The target is archease from a Spirochaetota bacterium.

Target sequence: MSFEMLEGLTSADAAFSATGSTAEEVFMESARALLSVMMEDPSTVAKKERVVFTVTGGGMDLLLFSFLNELLFYKDSARLLLRPAGLAIEETGESFIARCDAEGETIDMKKHVFSVDVKSVTLHRLSVKKINQRWSATVVLDV

Starting nanobody (numbered sequentially along the chain): EVQLVESGGGLVQAGGSLRLSCVASGIDIGINNVAWYRQPPGNERDWVATILRGLTEYADSVKGRFTVSRDNAKNTLYLQMNSLEPEDTATYYCWDDDNEIWGQGTLVTVSS

This is the structural model for those sequences.
Amino acid sequence: MSFEMLEGLTSADAAFSATGSTAEEVFMESARALLSVMMEDPSTVAKKERVVFTVTGGGMDLLLFSFLNELLFYKDSARLLLRPAGLAIEETGESFIARCDAEGETIDMKKHVFSVDVKSVTLHRLSVKKINQRWSATVVLDV
Amino acid sequence: EVQLVESGGGLVQAGGSLRLSCVASGIDIGINNVAWYRQPPGNERDWVATILRGLTEYADSVKGRFTVSRDNAKNTLYLQMNSLEPEDTATYYCWDDDNEIWGQGTLVTVSS
Repeated sequence: MSFEMLEGLTSADAAFSATGSTAEEVFMESARALLSVMMEDPSTVAKKERVVFTVTGGGMDLLLFSFLNELLFYKDSARLLLRPAGLAIEETGESFIARCDAEGETIDMKKHVFSVDVKSVTLHRLSVKKINQRWSATVVLDV
Repeated sequence: EVQLVESGGGLVQAGGSLRLSCVASGIDIGINNVAWYRQPPGNERDWVATILRGLTEYADSVKGRFTVSRDNAKNTLYLQMNSLEPEDTATYYCWDDDNEIWGQGTLVTVSS
């Protein structure tokens, strides 16, 4: 699994794509990409706190939208930088549920160096696709 | 075959209104991530608005003036453009993100 920053794709300030062999891998790699947009060195986020959360969405694209915006919610509301340690996605009827086990720590401005403040995940060019047993996502961020 | 056909463009005075239509075939406009873009003369295509299953987003430059909507029975996407400014002059395109396909565009010219 991997992610890649995209240039010229959008009028928004930042965009990335992520790939993997499962939807869970793409979601987890998208969370790593999100942290990389916000910070110079995401590895400075220690595993001091653990959070379990659940999001739902009416498709894999809206599920990813909700998932990444939930991570931003913890950053904005609790000043908590999170990275997924585990993720499970289930289909229930016409919707999807993601259960995430995330780890991280409270922002420490002496330790954590921020590049940009990400305000939200947008719908612009938002996609999650499976082609030939590979999953990919495209995400545009409002920074 | 997936096809998107825009219409409704034309010449309008500053402050005026237009409604653009994008008729889709080969896709379900009510499900796909669909958007309006515009290309001002001599410039790149800029995102204008997106609709995805009832959720909408707008570029800052058009927020409050433009409204995206759809009619699922007609498989048609609309862009209502109010309070038009000369800067809104562009060829407007419908985009389907799921199939990565553009319409042919419709020209909007806003005169001062």

All structures and binding outcomes here were predicted by computation, and none was measured.

## Design 1: position 100

Changing the binder's glutamate 100 to aspartate weakened predicted binding. In the starting nanobody, this CDR3 residue formed a salt bridge with the target's Lys129. Aspartate kept the charge but was one carbon shorter, so side-chain length may have mattered. The variant could not be placed reliably on the target, which left that explanation uncertain.

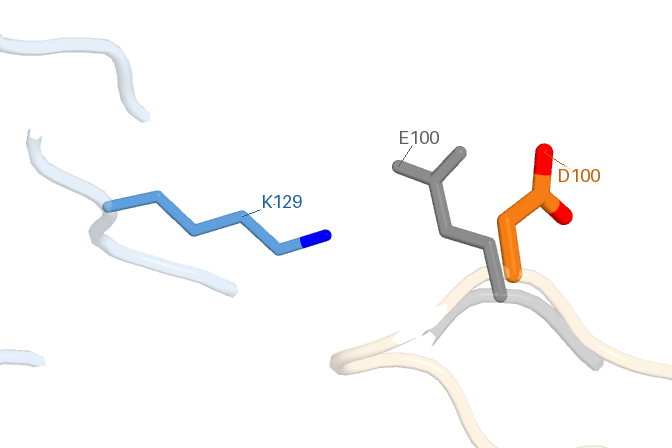
Binder glutamate 100 to aspartate beside target Lys129, with the old side chain gray, the new one orange and the target blue. In every panel, a dashed line is a polar contact in that particular model; the text goes by what most predictions agree on, which may be fewer bonds.

## Design 2: position 33

With asparagine 33 changed to serine in CDR1, the design ranked worse. Asn33 had hydrogen-bonded to the target backbone at both Leu123 and Leu126. An amide can donate and accept hydrogen bonds through separate atoms, an arrangement that serine's single hydroxyl probably could not match. No dependable model of the complex emerged.

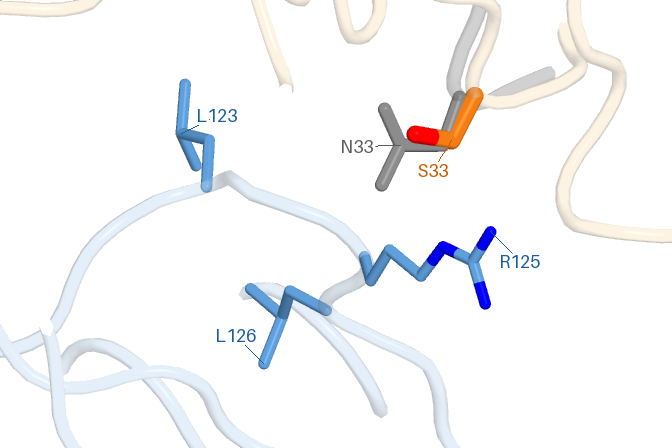
Asparagine 33 to serine, with target Leu123, Arg125 and Leu126.

## Design 3: position 55

The change of leucine 55 to tyrosine was inferior by the score. This CDR2 leucine had only grazed the target's Leu62 and Leu123, and the tyrosine variant had no trustworthy bound structure. Such light contacts did little to explain the loss.

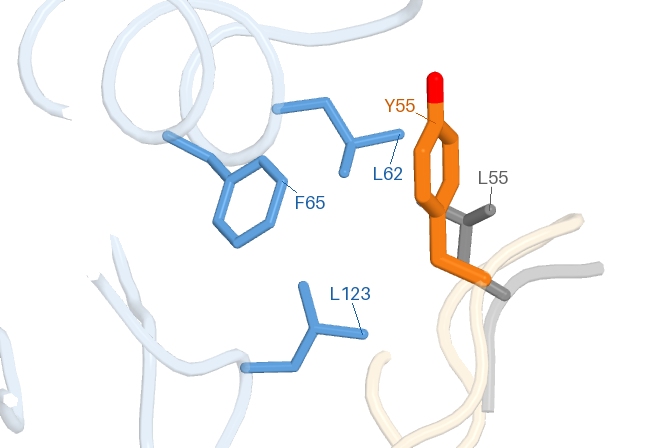
Leucine 55 to tyrosine, with target Leu62, Phe65 and Leu123.

## Design 4: position 52

Changing leucine 52 to valine made predicted binding far weaker. From CDR2, Leu52 had rested against Leu62 in a target helix. Valine is also hydrophobic, but it is shorter and branches closer to the backbone, so it may have failed to reach that partner. Its placement on the target remained uncertain.

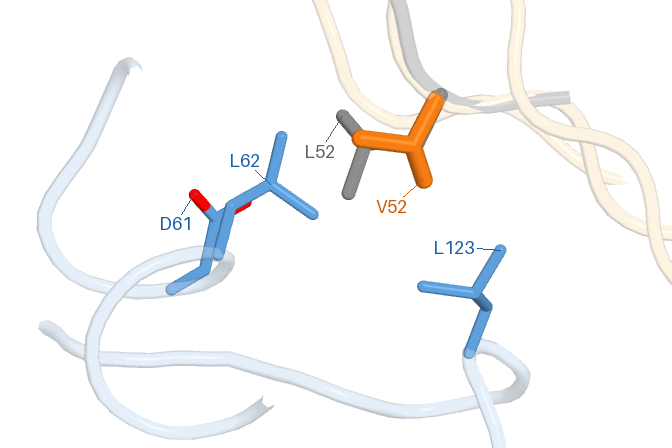
Leucine 52 to valine, with target Asp61, Leu62 and Leu123.

## Design 5: position 97

Aspartate 97 to asparagine, in CDR3, gave far stronger predicted binding. Asp97 had simply packed against the target's Arg125. Asn97 kept that contact and added hydrogen bonds to the backbone of Arg125 and Leu126, while the binder's Leu52 gained contact with target Asp61.

The two side chains are almost the same shape, but asparagine has an NH2 group that can donate to backbone carbonyls, as a charged carboxylate cannot. That difference probably accounted for the gain. This design became the parent sequence.

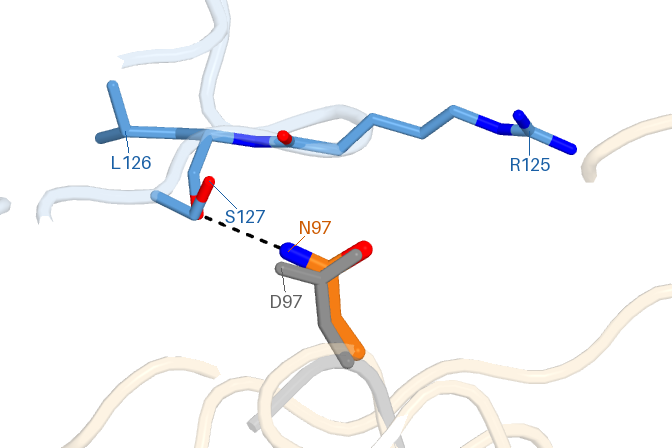
Aspartate 97 to asparagine, with target Arg125, Leu126 and Ser127.

## Design 6: position 57

Changing glutamate 57 to glutamine in CDR2 ranked worse than the new parent sequence. Both residues lay against the target's Thr122 and Leu123 and hydrogen-bonded to the Leu123 backbone, so the contacts did not explain the difference. One possibility was that a carboxylate made the better hydrogen-bond acceptor here.

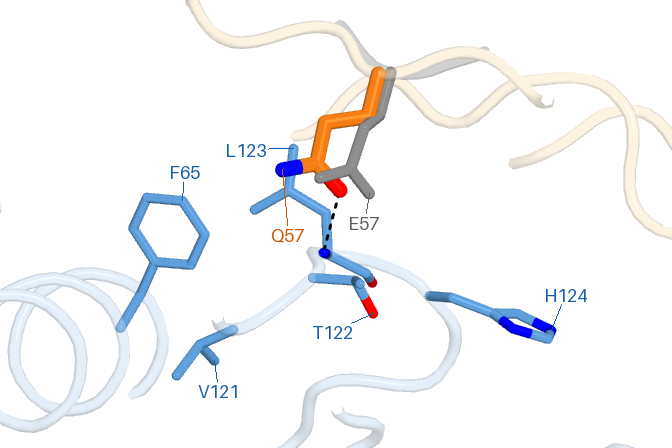
Glutamate 57 to glutamine, with target Thr122, Leu123 and His124.

## Design 7: position 50

Predicted binding was much weaker after threonine 50 was changed to leucine. Thr50, in CDR2, had sat against the target's Leu123. Pairing two leucines might have seemed favorable, yet no convincing complex was found. Threonine's compact, branched shape or its hydroxyl may have mattered more than added hydrophobic surface.

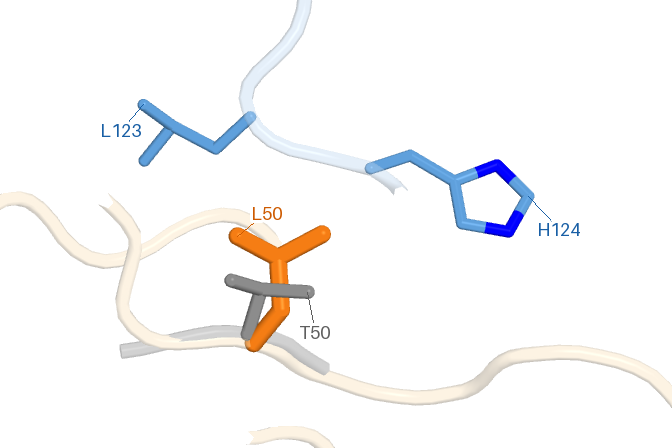
Threonine 50 to leucine, laid onto the earlier design's pose, with target Leu123 and His124.

## Design 8: position 50

Threonine 50 to tryptophan ranked worse. The large ring spread beyond target Leu123 onto His124 and Arg125. The binder's Leu52 also gained contact with target Leu123, and its Leu55 with target Phe65.

Polar interactions were lost in exchange: the hydrogen bond from binder Tyr37 to target His124, and the salt bridges from binder Arg53 and Glu100 to target Asp61 and Lys129, respectively. Accommodating the ring apparently shifted the interface, and the extra packing did not compensate.

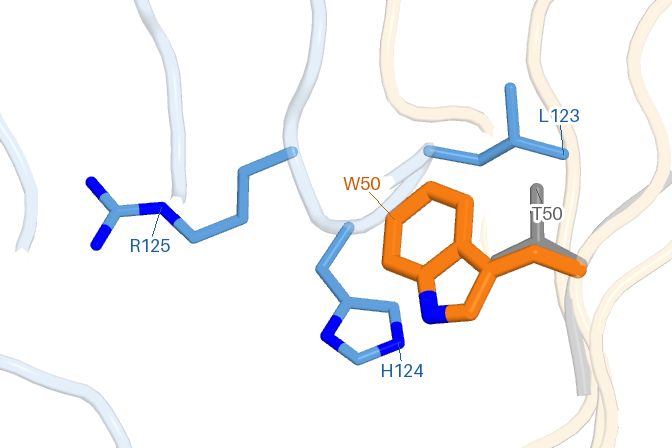
Threonine 50 to tryptophan, with target Leu123, His124 and Arg125.

## Design 9: position 57

The design with glutamate 57 changed to aspartate was superior by the score. Asp57 retained the packing and backbone hydrogen bond with target Leu123 but no longer leaned on Thr122. Elsewhere, binder Leu52 gained contact with Leu123, and binder Arg53 lost a hydrogen bond to the backbone of target Gly58.

A shorter, less flexible carboxylate may have made the same hydrogen bond while letting CDR2 settle more snugly. Asp57 joined Asn97 in the parent sequence.

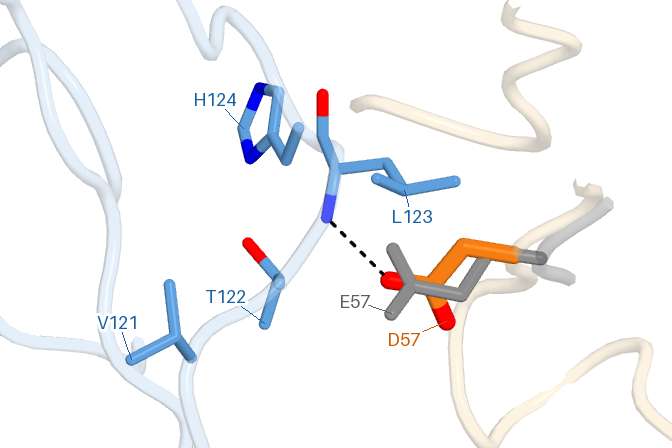
Glutamate 57 to aspartate, with target Thr122, Leu123 and His124.

## Design 10: position 53

Changing arginine 53 to tyrosine in CDR2 ranked far worse than this updated parent sequence. Arg53 had formed a salt bridge with the target's Asp61, whereas Tyr53 lay against neighboring Leu62. Binder Tyr37 picked up a hydrogen bond to target Arg125, but neither new contact appeared to make up for the missing charge pair.

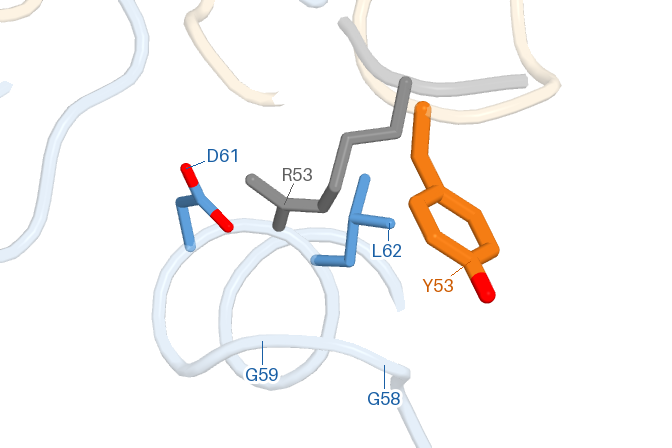
Arginine 53 to tyrosine, with target Gly58, Gly59, Asp61 and Leu62.

## Design 11: position 97

Asparagine 97 to serine left predicted binding far weaker. Where Asn97 had packed against target Arg125 and bonded to the backbone of Arg125 and Leu126, Ser97 made only glancing contact with those residues and Lys129. Serine can donate a hydrogen bond, but it was probably too short to do so here.

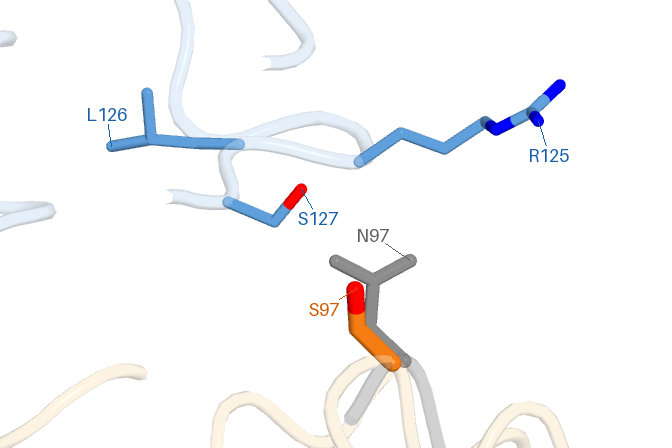
Asparagine 97 to serine, with target Arg125, Leu126 and Ser127.

## Design 12: position 97

Reverting asparagine 97 to aspartate ranked worse. Packing against target Arg125 survived, but the backbone hydrogen bonds disappeared, so the preference for asparagine held with Asp57 present too. Aspartate cost less than serine had, which suggested that filling the space and forming the hydrogen bonds each contributed.

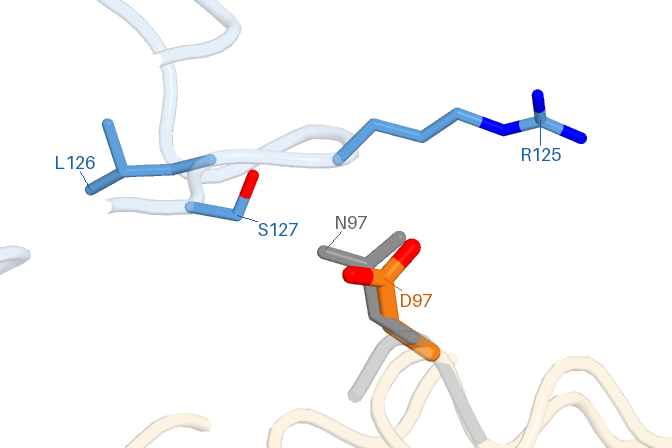
Asparagine 97 to aspartate, with target Arg125, Leu126 and Ser127.

## Design 13: position 100

Changing glutamate 100 to glutamine left predicted binding about the same. The salt bridge to target Lys129 was gone, and Gln100 merely brushed Arg125, so that charge pair seemed to contribute little. Aspartate had done worse on the starting sequence, hinting that length mattered more than charge at this position. The parent sequence kept Glu100.

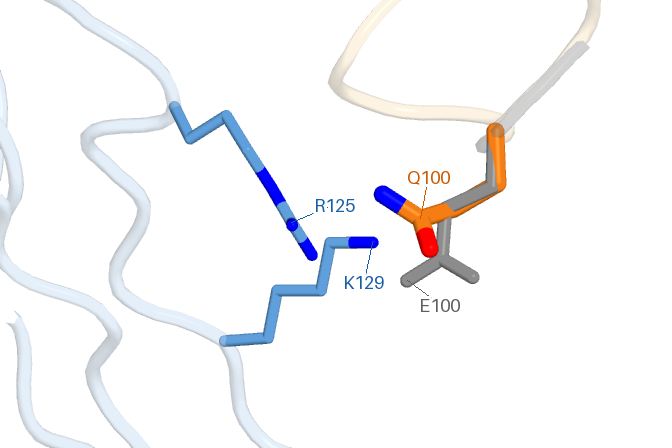
Glutamate 100 to glutamine, with target Arg125 and Lys129.

## Design 14: position 50

With threonine 50 changed to methionine, the design was far inferior by the score. As with leucine, no reliable complex was obtained to show what replaced threonine's contact with target Leu123. All three larger, more hydrophobic replacements had fared worse. Bulk alone could not explain their order, however, because tryptophan was the largest and cost the least.

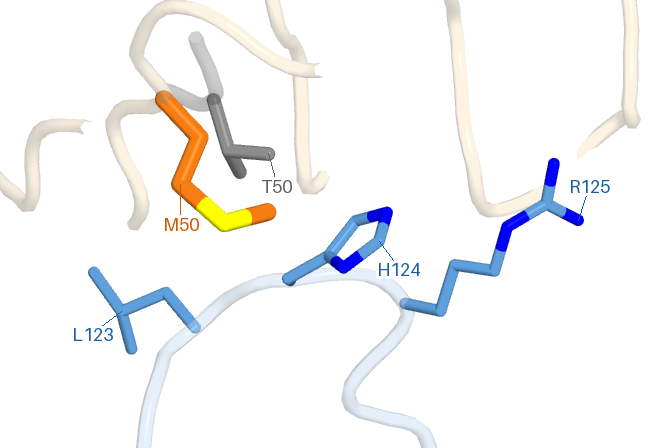
Threonine 50 to methionine, with target Leu123, His124 and Arg125.

## Design 15: position 52

Leucine 52 to tryptophan ranked far worse. Leu52 had packed against both Leu62 and Leu123 of the target, while Trp52 contacted Asp61, Leu62 and Leu126. Binder Asn33 lost its hydrogen bond to the target's Leu126 backbone, and binder Arg53 lost its salt bridge to Asp61. Although binder Tyr37 gained a hydrogen bond to target Arg125, the ring seemed to crowd out more valuable interactions.

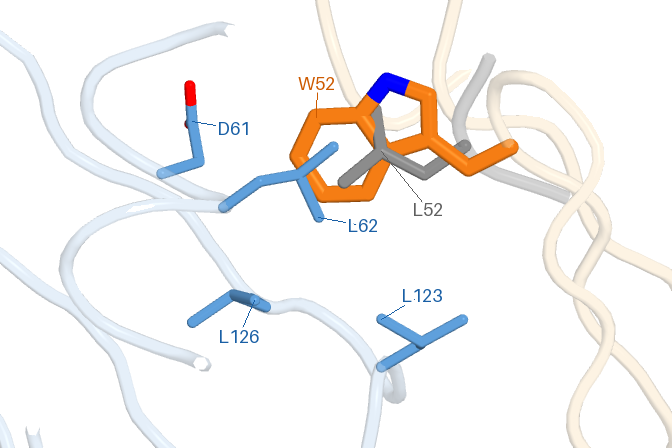
Leucine 52 to tryptophan, with target Asp61, Leu62, Leu123 and Leu126.

## Design 16: position 52

Predicted binding was weaker with leucine 52 changed to phenylalanine. Phe52 preserved the contacts with target Leu62 and Leu123 and also pressed against Asp61, which lost its salt bridge with binder Arg53. The smaller ring spared the hydrogen bonds of binder Asn33, perhaps explaining why it cost less than tryptophan.

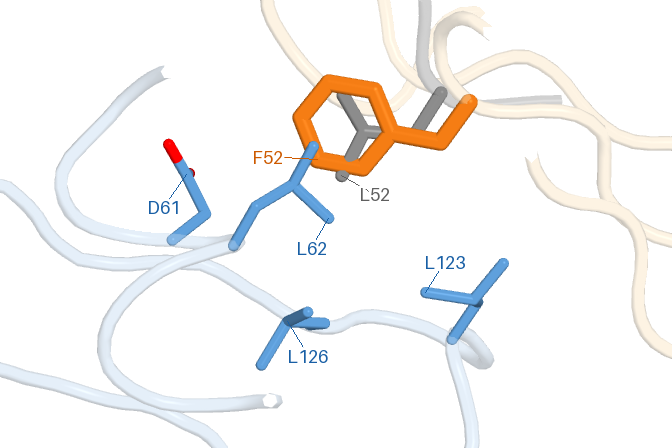
Leucine 52 to phenylalanine, with target Asp61, Leu62, Leu123 and Leu126.

## Design 17: position 52

The change of leucine 52 to glutamine ranked worse. Gln52 stayed against target Leu62, left Leu123 and hydrogen-bonded to Asp61. As with tryptophan, binder Arg53 lost its salt bridge, Asn33 lost its bond to target Leu126, and Tyr37 gained one to target Arg125.

The amide may have competed with Arg53 for Asp61. Taken together, the variants suggested that position 52 needed to reach the target's leucines without disturbing the polar contacts beside them.

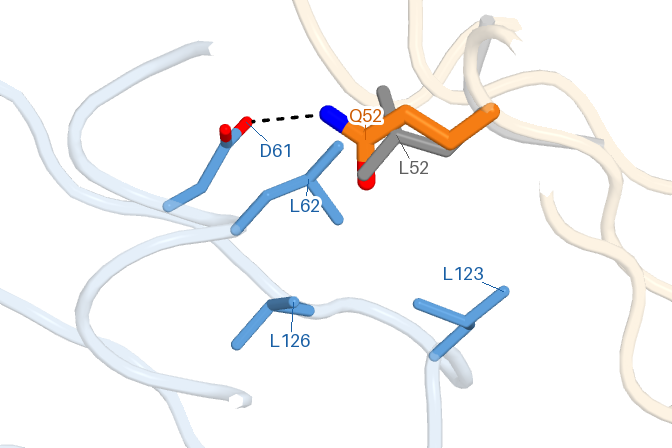
Leucine 52 to glutamine, with target Asp61, Leu62, Leu123 and Leu126.

## Design 18: position 53

Changing arginine 53 to methionine gave weaker predicted binding. Like tyrosine, Met53 traded the salt bridge with target Asp61 for packing against Leu62, and binder Tyr37 again bonded to target Arg125. The flexible chain may have been easier to accommodate than a ring, but both results pointed to the value of a positive charge here.

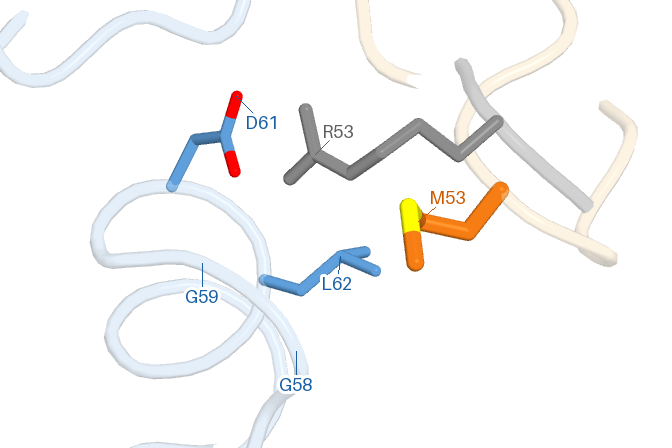
Arginine 53 to methionine, with target Gly58, Gly59, Asp61 and Leu62.

## The final design and what the target wants

The best sequence was design 9, which combined aspartate 97 to asparagine with glutamate 57 to aspartate. It ranked far better than the starting nanobody, and its interface was predicted with confidence.

Final sequence: EVQLVESGGGLVQAGGSLRLSCVASGIDIGINNVAWYRQPPGNERDWVATILRGLTDYADSVKGRFTVSRDNAKNTLYLQMNSLEPEDTATYYCWDNDNEIWGQGTLVTVSS

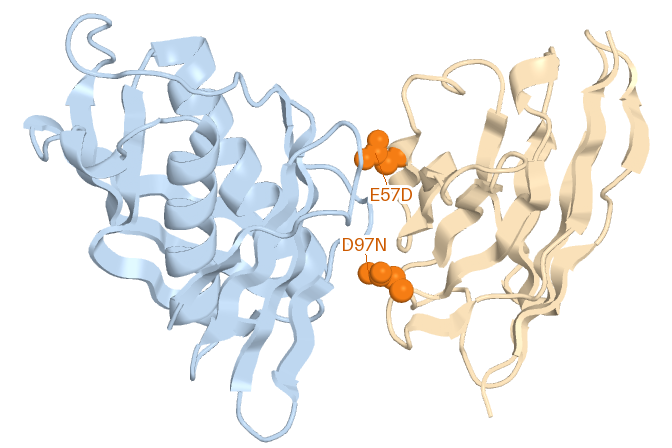
The final complex, with the target pale blue, the binder pale orange and the changed side chains, Asp57 and Asn97, as orange spheres.

Above all, the predictions favored hydrogen bonds to the backbone of the target loop from Leu123 to Leu126. The binder supplied these through amides at Asn33 and Asn97 and a short carboxylate at Asp57. Around them, they favored compact Thr50 against target Leu123, medium-sized hydrophobic Leu52 against target Leu62 and Leu123, and positively charged Arg53 opposite target Asp61.

The binder's framework residues Tyr37 and Trp47 contacted target His124, by a hydrogen bond and by packing respectively, but neither was varied. Also untested was binder Asp60, which sat near the like charge of target Asp142. At binder position 100, glutamate and glutamine served about equally well.

The predictions disfavored serine at binder positions 33 and 97, aspartate at 97 and 100, longer side chains at 57, and tyrosine at 55. They also argued against larger hydrophobic residues at 50, smaller, aromatic or polar replacements at 52, and removing the charge at 53. Extra packing did not pay when it came at the expense of the loop's hydrogen bonds or the salt bridge to target Asp61.